Q: The target is a RusA family crossover junction endodeoxyribonuclease from Corynebacterium.

Target sequence: MNTITFRVHGIPATQGSKKHVGRGVMVEMNKKLPAWRKAIINTARAVAPKTPLDCPVSVETTIWVPRPKKPRFNVPATPGDLDKYLRAIGDGIEQAGIVKNDARITHWTATKHYATNTTPPGAHITITWKETQ

Starting nanobody: EVQLLESGGGEVQPGGSLRLSCAASGFSVSTNLMSWYRQAPGKQREWVSEIQPNGVTAYAESVKGRFTISRDNAKNTLYLQMSSLRAEDTAVYYCAKVTLPPPGPLDNHWGQGTLVTVKP

This is the structural model for those sequences.
């Protein structure tokens, strides 16, 4: 059992919140996504294997979002769907060359949390795979 | 047994510099996520800086440009070079081996801390 583990700093952003702007054109509406994707890619590239993993992988992640002053819940059960955060991470680790294609991810374990004084905003990411590919 | 021993704290004047050291045993600093935290009197402990196994570093905004995290893998020692110190940097500084047990909060191994006092 092999693992790659890393921490991305930054304000997590969702991916896939698109708006139809006419003539069949779709645009990504989350203005914060480019900075977040860059943070994922830069960190992940530093730990990427020589050849992207071309085998089934599992990804475990915790997303740490900024805490509002008066949160409605003690966890971020708020706008910003967990699966859309995972889309940004999946695309990021693919683009960084950890995996050949994010379709290789066959298992996700994921949680949203509020950042704290001891855990700043970002994401913790662990990718696990077997030697036999 | 994981052990972390901080040293290098002391009194300095504003604008001064200090270098904190954290001698580690029971694990390798080179293969673990290592962090510095601090706790000012009456405040909650807060994250200051980290270095990842791959060498990537990150800093809290309040210390960016003034503090530098580094390590010596042969001595199994983590460092924090602090410069341009300010009164608000007065705190007990803690070295941490960061444990990432998802899902859930981080479960760090902590040192005993070293006091940094920046006198006005």
């Amino acid at each position: 059992m092999n693992t790659i583990t890393f921490r991305v700093h930054g304000i997590p952003a969702t991916q896939g919140s698109k708006k139809h702007v006419g003539r069949g054109v779709m645009v990504e509406m989350n203005k914060k996504l480019p900075a977040w994707r860059k943070a994922i890619i830069n960190t992940a590239r530093a730990v990427a294997p020589k050849t992207p993993l071309d085998c089934p992988v599992s990804v475990e992640t915790t997303i740490w979002v900024p805490r509002p002053k008066k949160p409605r819940f003690n966890v971020p059960a708020t706008p910003g769907d967990l699966d859309k955060y995972l889309r940004a991470i999946g695309d990021g680790i693919e683009q960084a060359g950890i995996v050949k294609n994010d379709a290789r991810i066959t298992h996700w374990t994921a949680t949203k949390h509020y950042a704290t004084n001891t855990t700043p905003p970002g994401a913790h990411i662990t990718i696990t795979w077997k030697e036999t590919q | 047994e994981v052990q972390l021993l901080e040293s290098g704290g002391g009194e300095v004047q504003p604008g001064g510099s200090l270098r904190l050291s954290c001698a580690a045993s029971g694990f390798s600093v080179s293969t673990n996520l290592m962090s510095w935290y601090r706790q000012a009197p009456g405040k909650q402990r807060e994250w200051v800086s980290e270095i990842q196994p791959n060498g990537v570093t990150a800093y809290a905004e309040s210390v960016k440009g003034r503090f530098t995290i580094s390590r010596d893998n042969a001595k199994n020692t983590l460092y924090l070079q602090m410069s341009s110190l300010r009164a608000e940097d007065t705190a007990v500084y803690y070295c941490a081996k960061v444990t990432l047990p998802p899902p859930g909060p981080l479960d760090n191994h902590w040192g005993q801390g070293t006091l940094v006092t920046v006198k006005p």

A: All structures and binding outcomes here are computed, so they are plausible estimates rather than measurements.

Q: Numbering each chain sequentially, the first variant changes the binder's Val56 to Glu and Leu106 to Tyr. In CDR2, Val56 grazes target Ala46; in CDR3, Leu106 rests against target Thr119 and His124. What happens?

A: Predicted binding is weaker, so the start remains the current lead. No reliable pose emerges to show whether the charge or the larger ring is responsible.

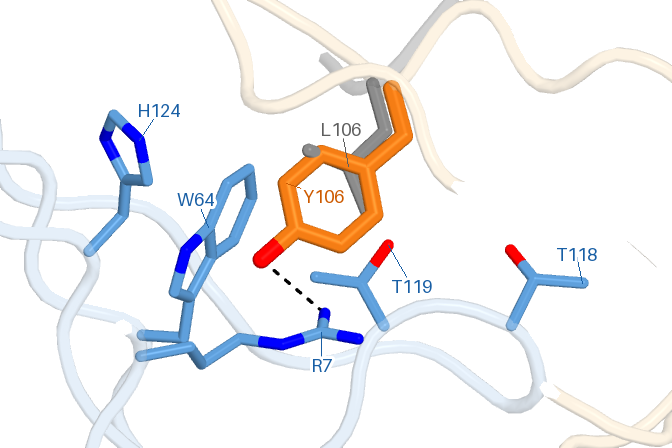
Leu106 to Tyr near target Thr119 and His124, with the old side chain gray, the new one orange and target residues blue. Each close-up shows one of several predicted models, with close polar atoms joined by dashes; the discussion ignores those that don't recur across predictions.

Q: What about Gln52 to Ser with Pro102 to Thr? Gln52 in CDR2 lies against target Arg7 and hydrogen-bonds to its backbone, while Pro102 in CDR3 contacts target Glu60.

A: The pair lowers predicted affinity. Its placement is uncertain, though serine may be too short to reach that backbone.

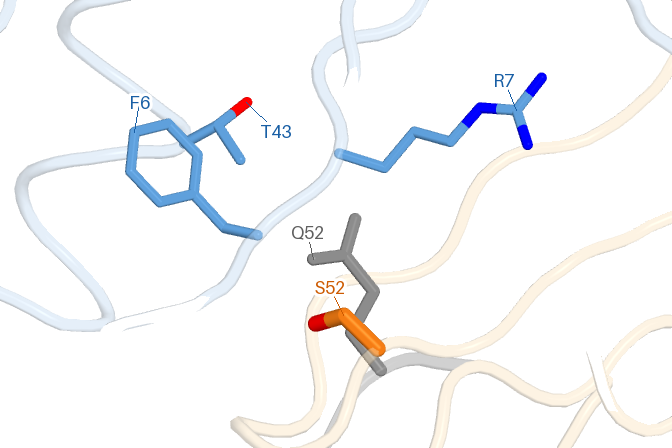
Gln52 to Ser, with target Phe6, Arg7 and Thr43.

Q: Gly104 in CDR3 brushes target Trp64 and His113. How does Gly104 to Thr fare?

A: Predicted binding is about the same, and the current lead stays. Threonine finds no lasting contact with the target.

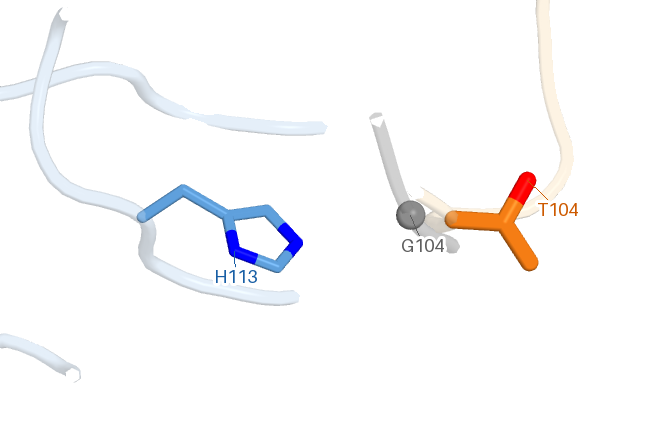
Gly104 to Thr, with target His113.

Q: And Gly104 to Ser together with Pro103 to Ile, where the proline just reaches target Glu60?

A: Predicted binding is far stronger, making this the current lead. Ile103 meets target Thr62, while Ser104 has no steady partner. Binder Pro102 gains target Trp64 and His124, and binder Pro105 gains target Thr118, although framework Tyr37 loses its hydrogen bond there. Isoleucine's branched side chain plausibly covers the target strand better, but the substitutions are not separated here.

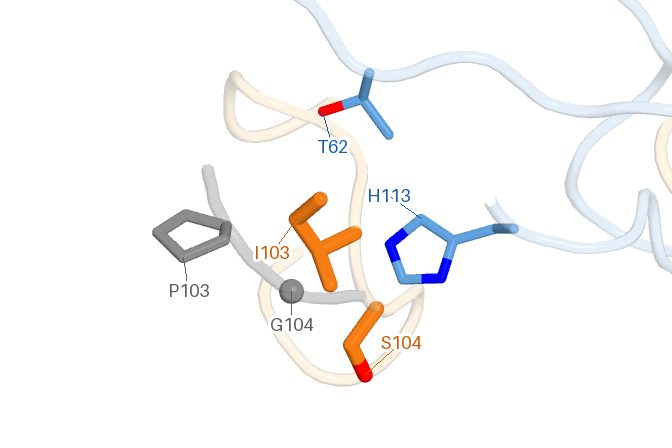
Pro103 to Ile and Gly104 to Ser near target Thr62 and His113, with the old binder laid onto the new pose.

Q: Next are Leu33 to Ile in CDR1 and Pro101 to Leu in CDR3. The old residues touch target Arg7 and His124, respectively.

A: Predicted affinity is much lower, with no dependable pose. Losing proline may loosen the loop, or isoleucine's different branching may fit poorly against the arginine.

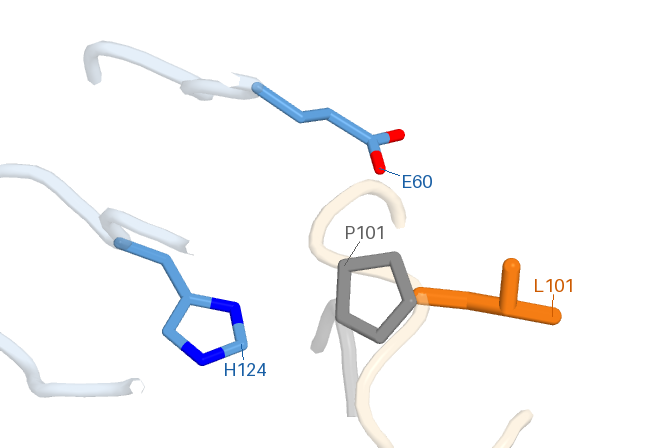
Pro101 to Leu, with target Glu60 and His124.

Q: What of Gln52 to Asp, at the hydrogen bond to target Arg7, plus Pro105 to Gln, at the contact with target Thr118?

A: This variant has far weaker predicted binding and no trustworthy geometry. An acid near arginine sounds attractive, but aspartate is shorter than glutamine and cannot donate a hydrogen bond as the amide can. The lost proline could also matter.

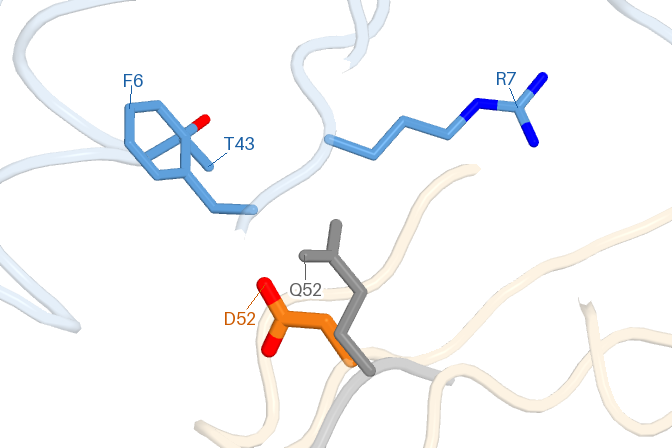
Gln52 to Asp, with target Phe6, Arg7 and Thr43.

Q: How about Leu33 to Glu with Glu50 to Asn? Leu33 leans on target Arg7, and Glu50 in CDR2 forms a salt bridge with that arginine and a hydrogen bond with target His9.

A: Binding is predicted to be much weaker. The pose is unresolved, but an acid at position 33 apparently cannot replace one that engages both target residues.

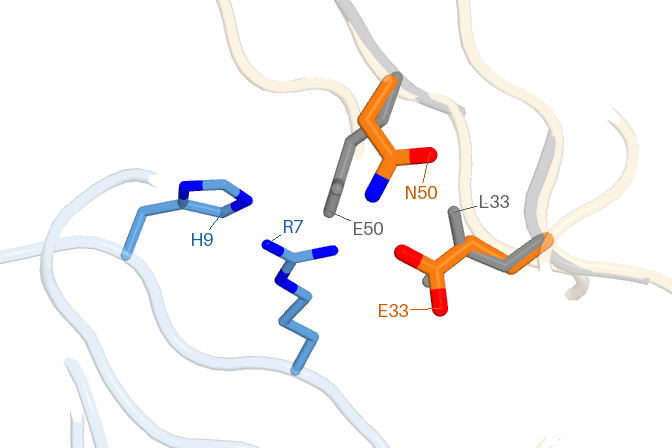
Glu50 to Asn and Leu33 to Glu near target Arg7 and His9, with the variant laid onto the earlier pose.

Q: In CDR2, Pro53 has no steady contact and Val56 skims target Ala46. What do Pro53 to Ile and Val56 to Ala do?

A: They leave predicted affinity far lower and the placement uncertain. Such sparse contacts do not explain the drop; perhaps the proline shapes the loop beside binder Gln52.

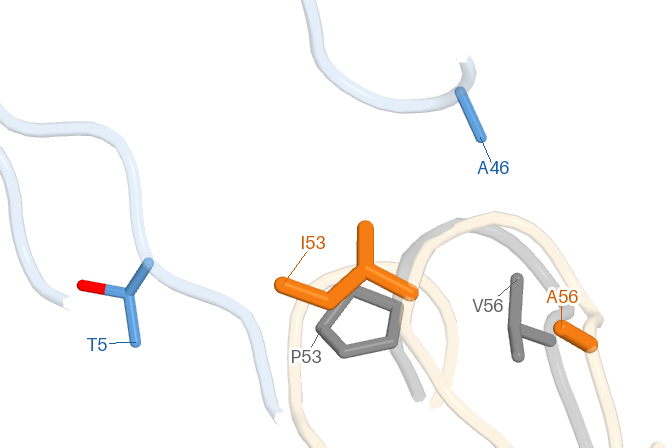
Pro53 to Ile and Val56 to Ala, with target Thr5 and Ala46.

Q: Asn108 in CDR3 also lacks a steady contact. What follows from Asn108 to Ile?

A: Predicted affinity is far higher, and this becomes the current lead. Ile108 only grazes target Thr118, but binder Tyr37 regains its hydrogen bond to that residue's backbone. Binder Gln44 and Leu100 pick up packing against target Asn117 and Arg7, respectively, while a few other contacts disappear. The benefit may be indirect, with isoleucine helping seat the loop and framework.

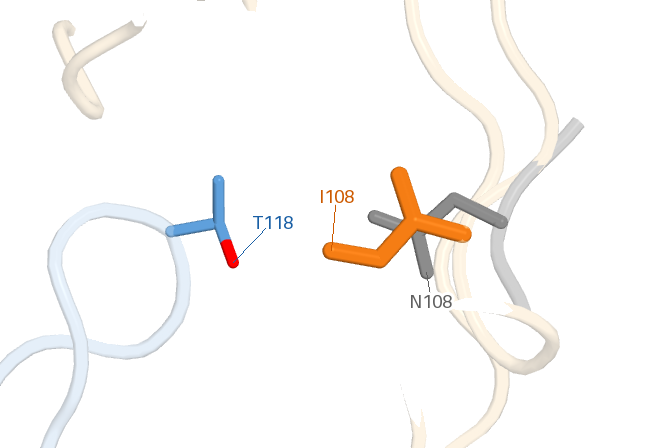
Asn108 to Ile near target Thr118, with the old binder laid onto the new pose.

Q: Consider Ala58 to Arg with Leu100 to His. Ala58 in CDR2 sits against target His9, and Leu100 in CDR3 against target Arg7 and His124.

A: Much weaker binding is predicted, without a convincing pose. Arginine may crowd the site and repel target Arg7, while histidine may sacrifice leucine's nonpolar fit.

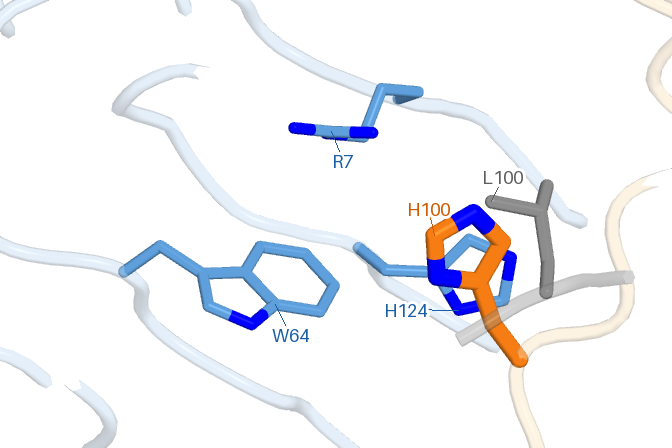
Leu100 to His, with target Arg7, Trp64 and His124.

Q: Binder Pro101 now contacts target Thr62, Trp64 and His124. What about Pro101 to Arg?

A: Predicted affinity falls sharply. Arg101 keeps only a glancing contact with target His124, and binder Pro102 and Ile103 lose target Trp64 and His113, despite some gains nearby. A compact, rigid ring probably suits this spot better than a long, charged chain.

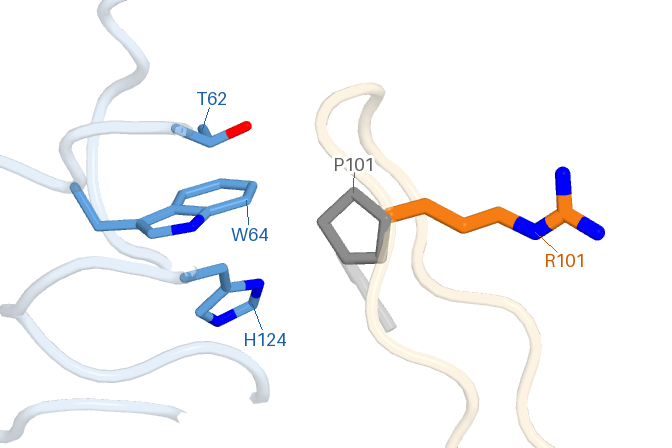
Pro101 to Arg, with target Thr62, Trp64 and His124.

Q: And Asn54 to Ala with Ser104 to Gly? Asn54 in CDR2 hydrogen-bonds to the backbone of target Thr5 and touches target Val47; Ser104 has no steady partner.

A: Predicted binding is stronger, so both enter the current lead. The pose shifts: Ala54 meets Ala46 on the target helix, and the Gly104 backbone hydrogen-bonds to target Thr62 and His124. Binder Leu100 gains target Thr5 and Phe6, while binder Pro101 gives up its earlier packing. The smaller residues may allow a closer fit, though neither can be credited alone.

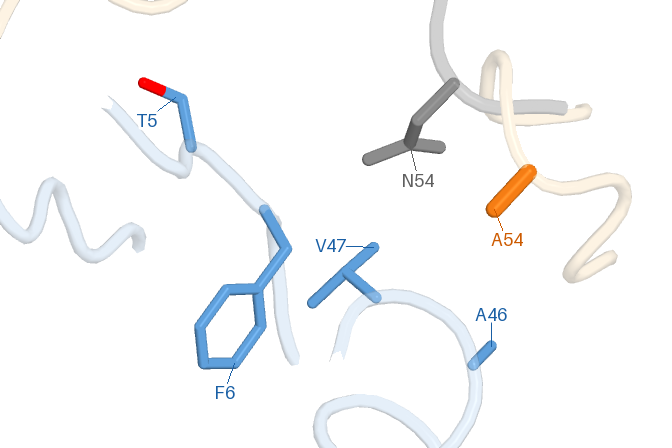
Asn54 to Ala, with target Thr5, Phe6, Ala46 and Val47.

Q: What happens with Ala54 to Asn and Ile103 to Pro? Ala54 touches target Ala46, and Ile103 now spans target Glu60, Thr61, Thr109 and Ala110.

A: Together they give far lower predicted affinity. Asn54 returns to target Val47, Pro103 reaches only target Thr109, and two backbone hydrogen bonds to target His124 vanish. This fits a packing role for isoleucine, although position 54 may contribute.

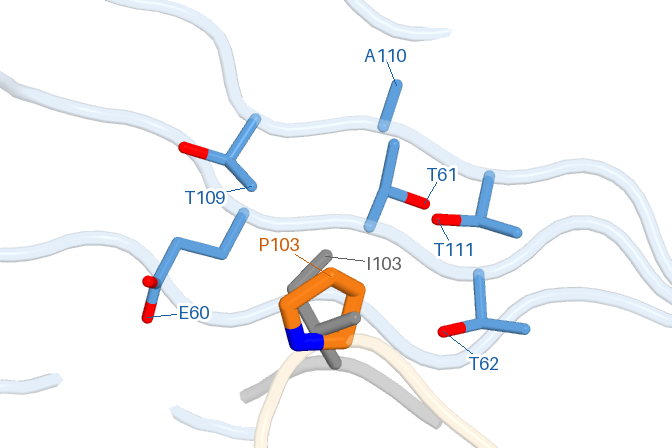
Ile103 to Pro, with target Glu60, Thr61, Thr109 and Ala110.

Q: Binder Leu106 rests on target Thr119. How does Leu106 to Arg compare?

A: Predicted binding is far weaker. Arg106 hydrogen-bonds to target Thr119 and the Thr118 backbone, but brings its charge close to target Arg7. Binder Leu100 also loses packing, and Pro101 a backbone hydrogen bond. Repulsion and a disturbed loop likely outweigh the new bonds.

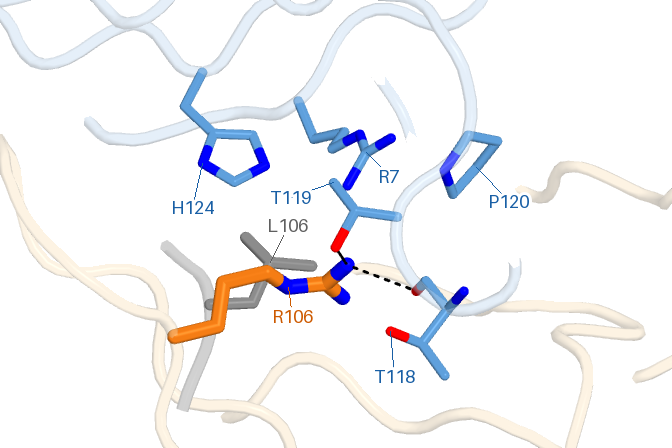
Leu106 to Arg, with target Arg7, Thr118, Thr119 and His124.

Q: Suppose Gln52 to Asp comes with Gly104 to Tyr. Gln52 bonds to target Arg7, and Gly104 to target Thr62 and His124.

A: Affinity is predicted to be much lower, and no clear pose forms. Tyrosine may not fit where glycine approaches so closely, but aspartate is again a suspect.

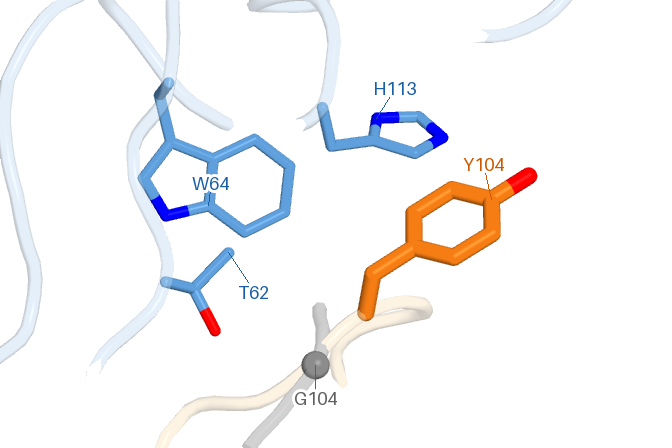
Gly104 to Tyr, with target Thr62, Trp64 and His113.

Q: What about Gln52 to Ser with Leu106 to Phe, where the old residues contact target Arg7 and Thr119, respectively?

A: The result is far weaker predicted binding. Phe106 reaches target Arg7, Trp64, Thr119 and His124, but Ser52 holds no steady contact. Binder Leu33 loses target Arg7, and binder Gly104 its bond to target His124. The ring's extra packing apparently cannot repay these losses, and may cause some.

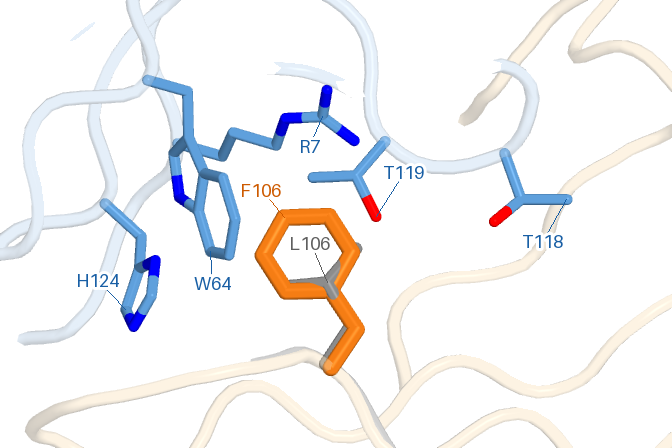
Leu106 to Phe, with target Arg7, Trp64, Thr119 and His124.

Q: Which design ranks highest overall?

A: The one carrying Asn54 to Ala, Pro103 to Ile and Asn108 to Ile, with position 104 back at glycine. Its interface is confidently modelled, and its predicted binding is far stronger than the start's.

Its sequence: EVQLLESGGGEVQPGGSLRLSCAASGFSVSTNLMSWYRQAPGKQREWVSEIQPAGVTAYAESVKGRFTISRDNAKNTLYLQMSSLRAEDTAVYYCAKVTLPPIGPLDIHWGQGTLVTVKP

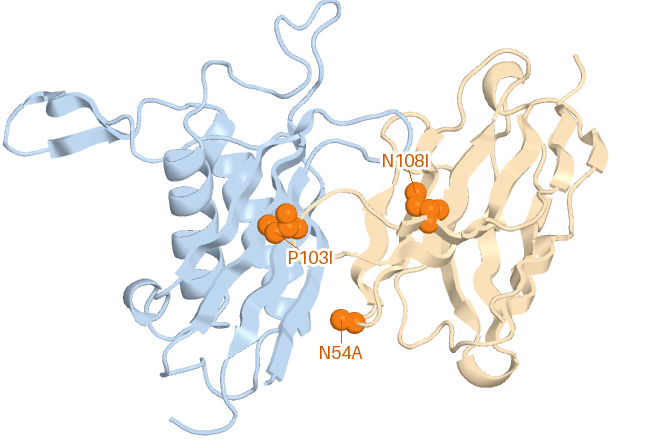
The whole final complex, with the target pale blue, the binder pale orange and side chains that differ from the start as orange spheres.

Q: What does this target want from a binder?

A: Around target Arg7 and His9, the predictions favor an acid at binder position 50, a long amide at 52, leucines at 33 and 100, and a small residue at 58. Framework aromatics Tyr37 and Trp47 hold the target loop at Asn117 and Thr118, while the binder's compact Ala54 and Val56 meet the helix. In CDR3, they favor prolines at 101, 102 and 105, isoleucines at 103 and 108, glycine at 104 and leucine at 106. Many of these preferences rest on paired substitutions or contacts alone; those at 101, 106 and 108 have support from single changes.

The predictions argue against adding positive charge near target Arg7, shortening binder Gln52, or gaining side-chain contacts at the expense of CDR3's backbone hydrogen bonds to target His124.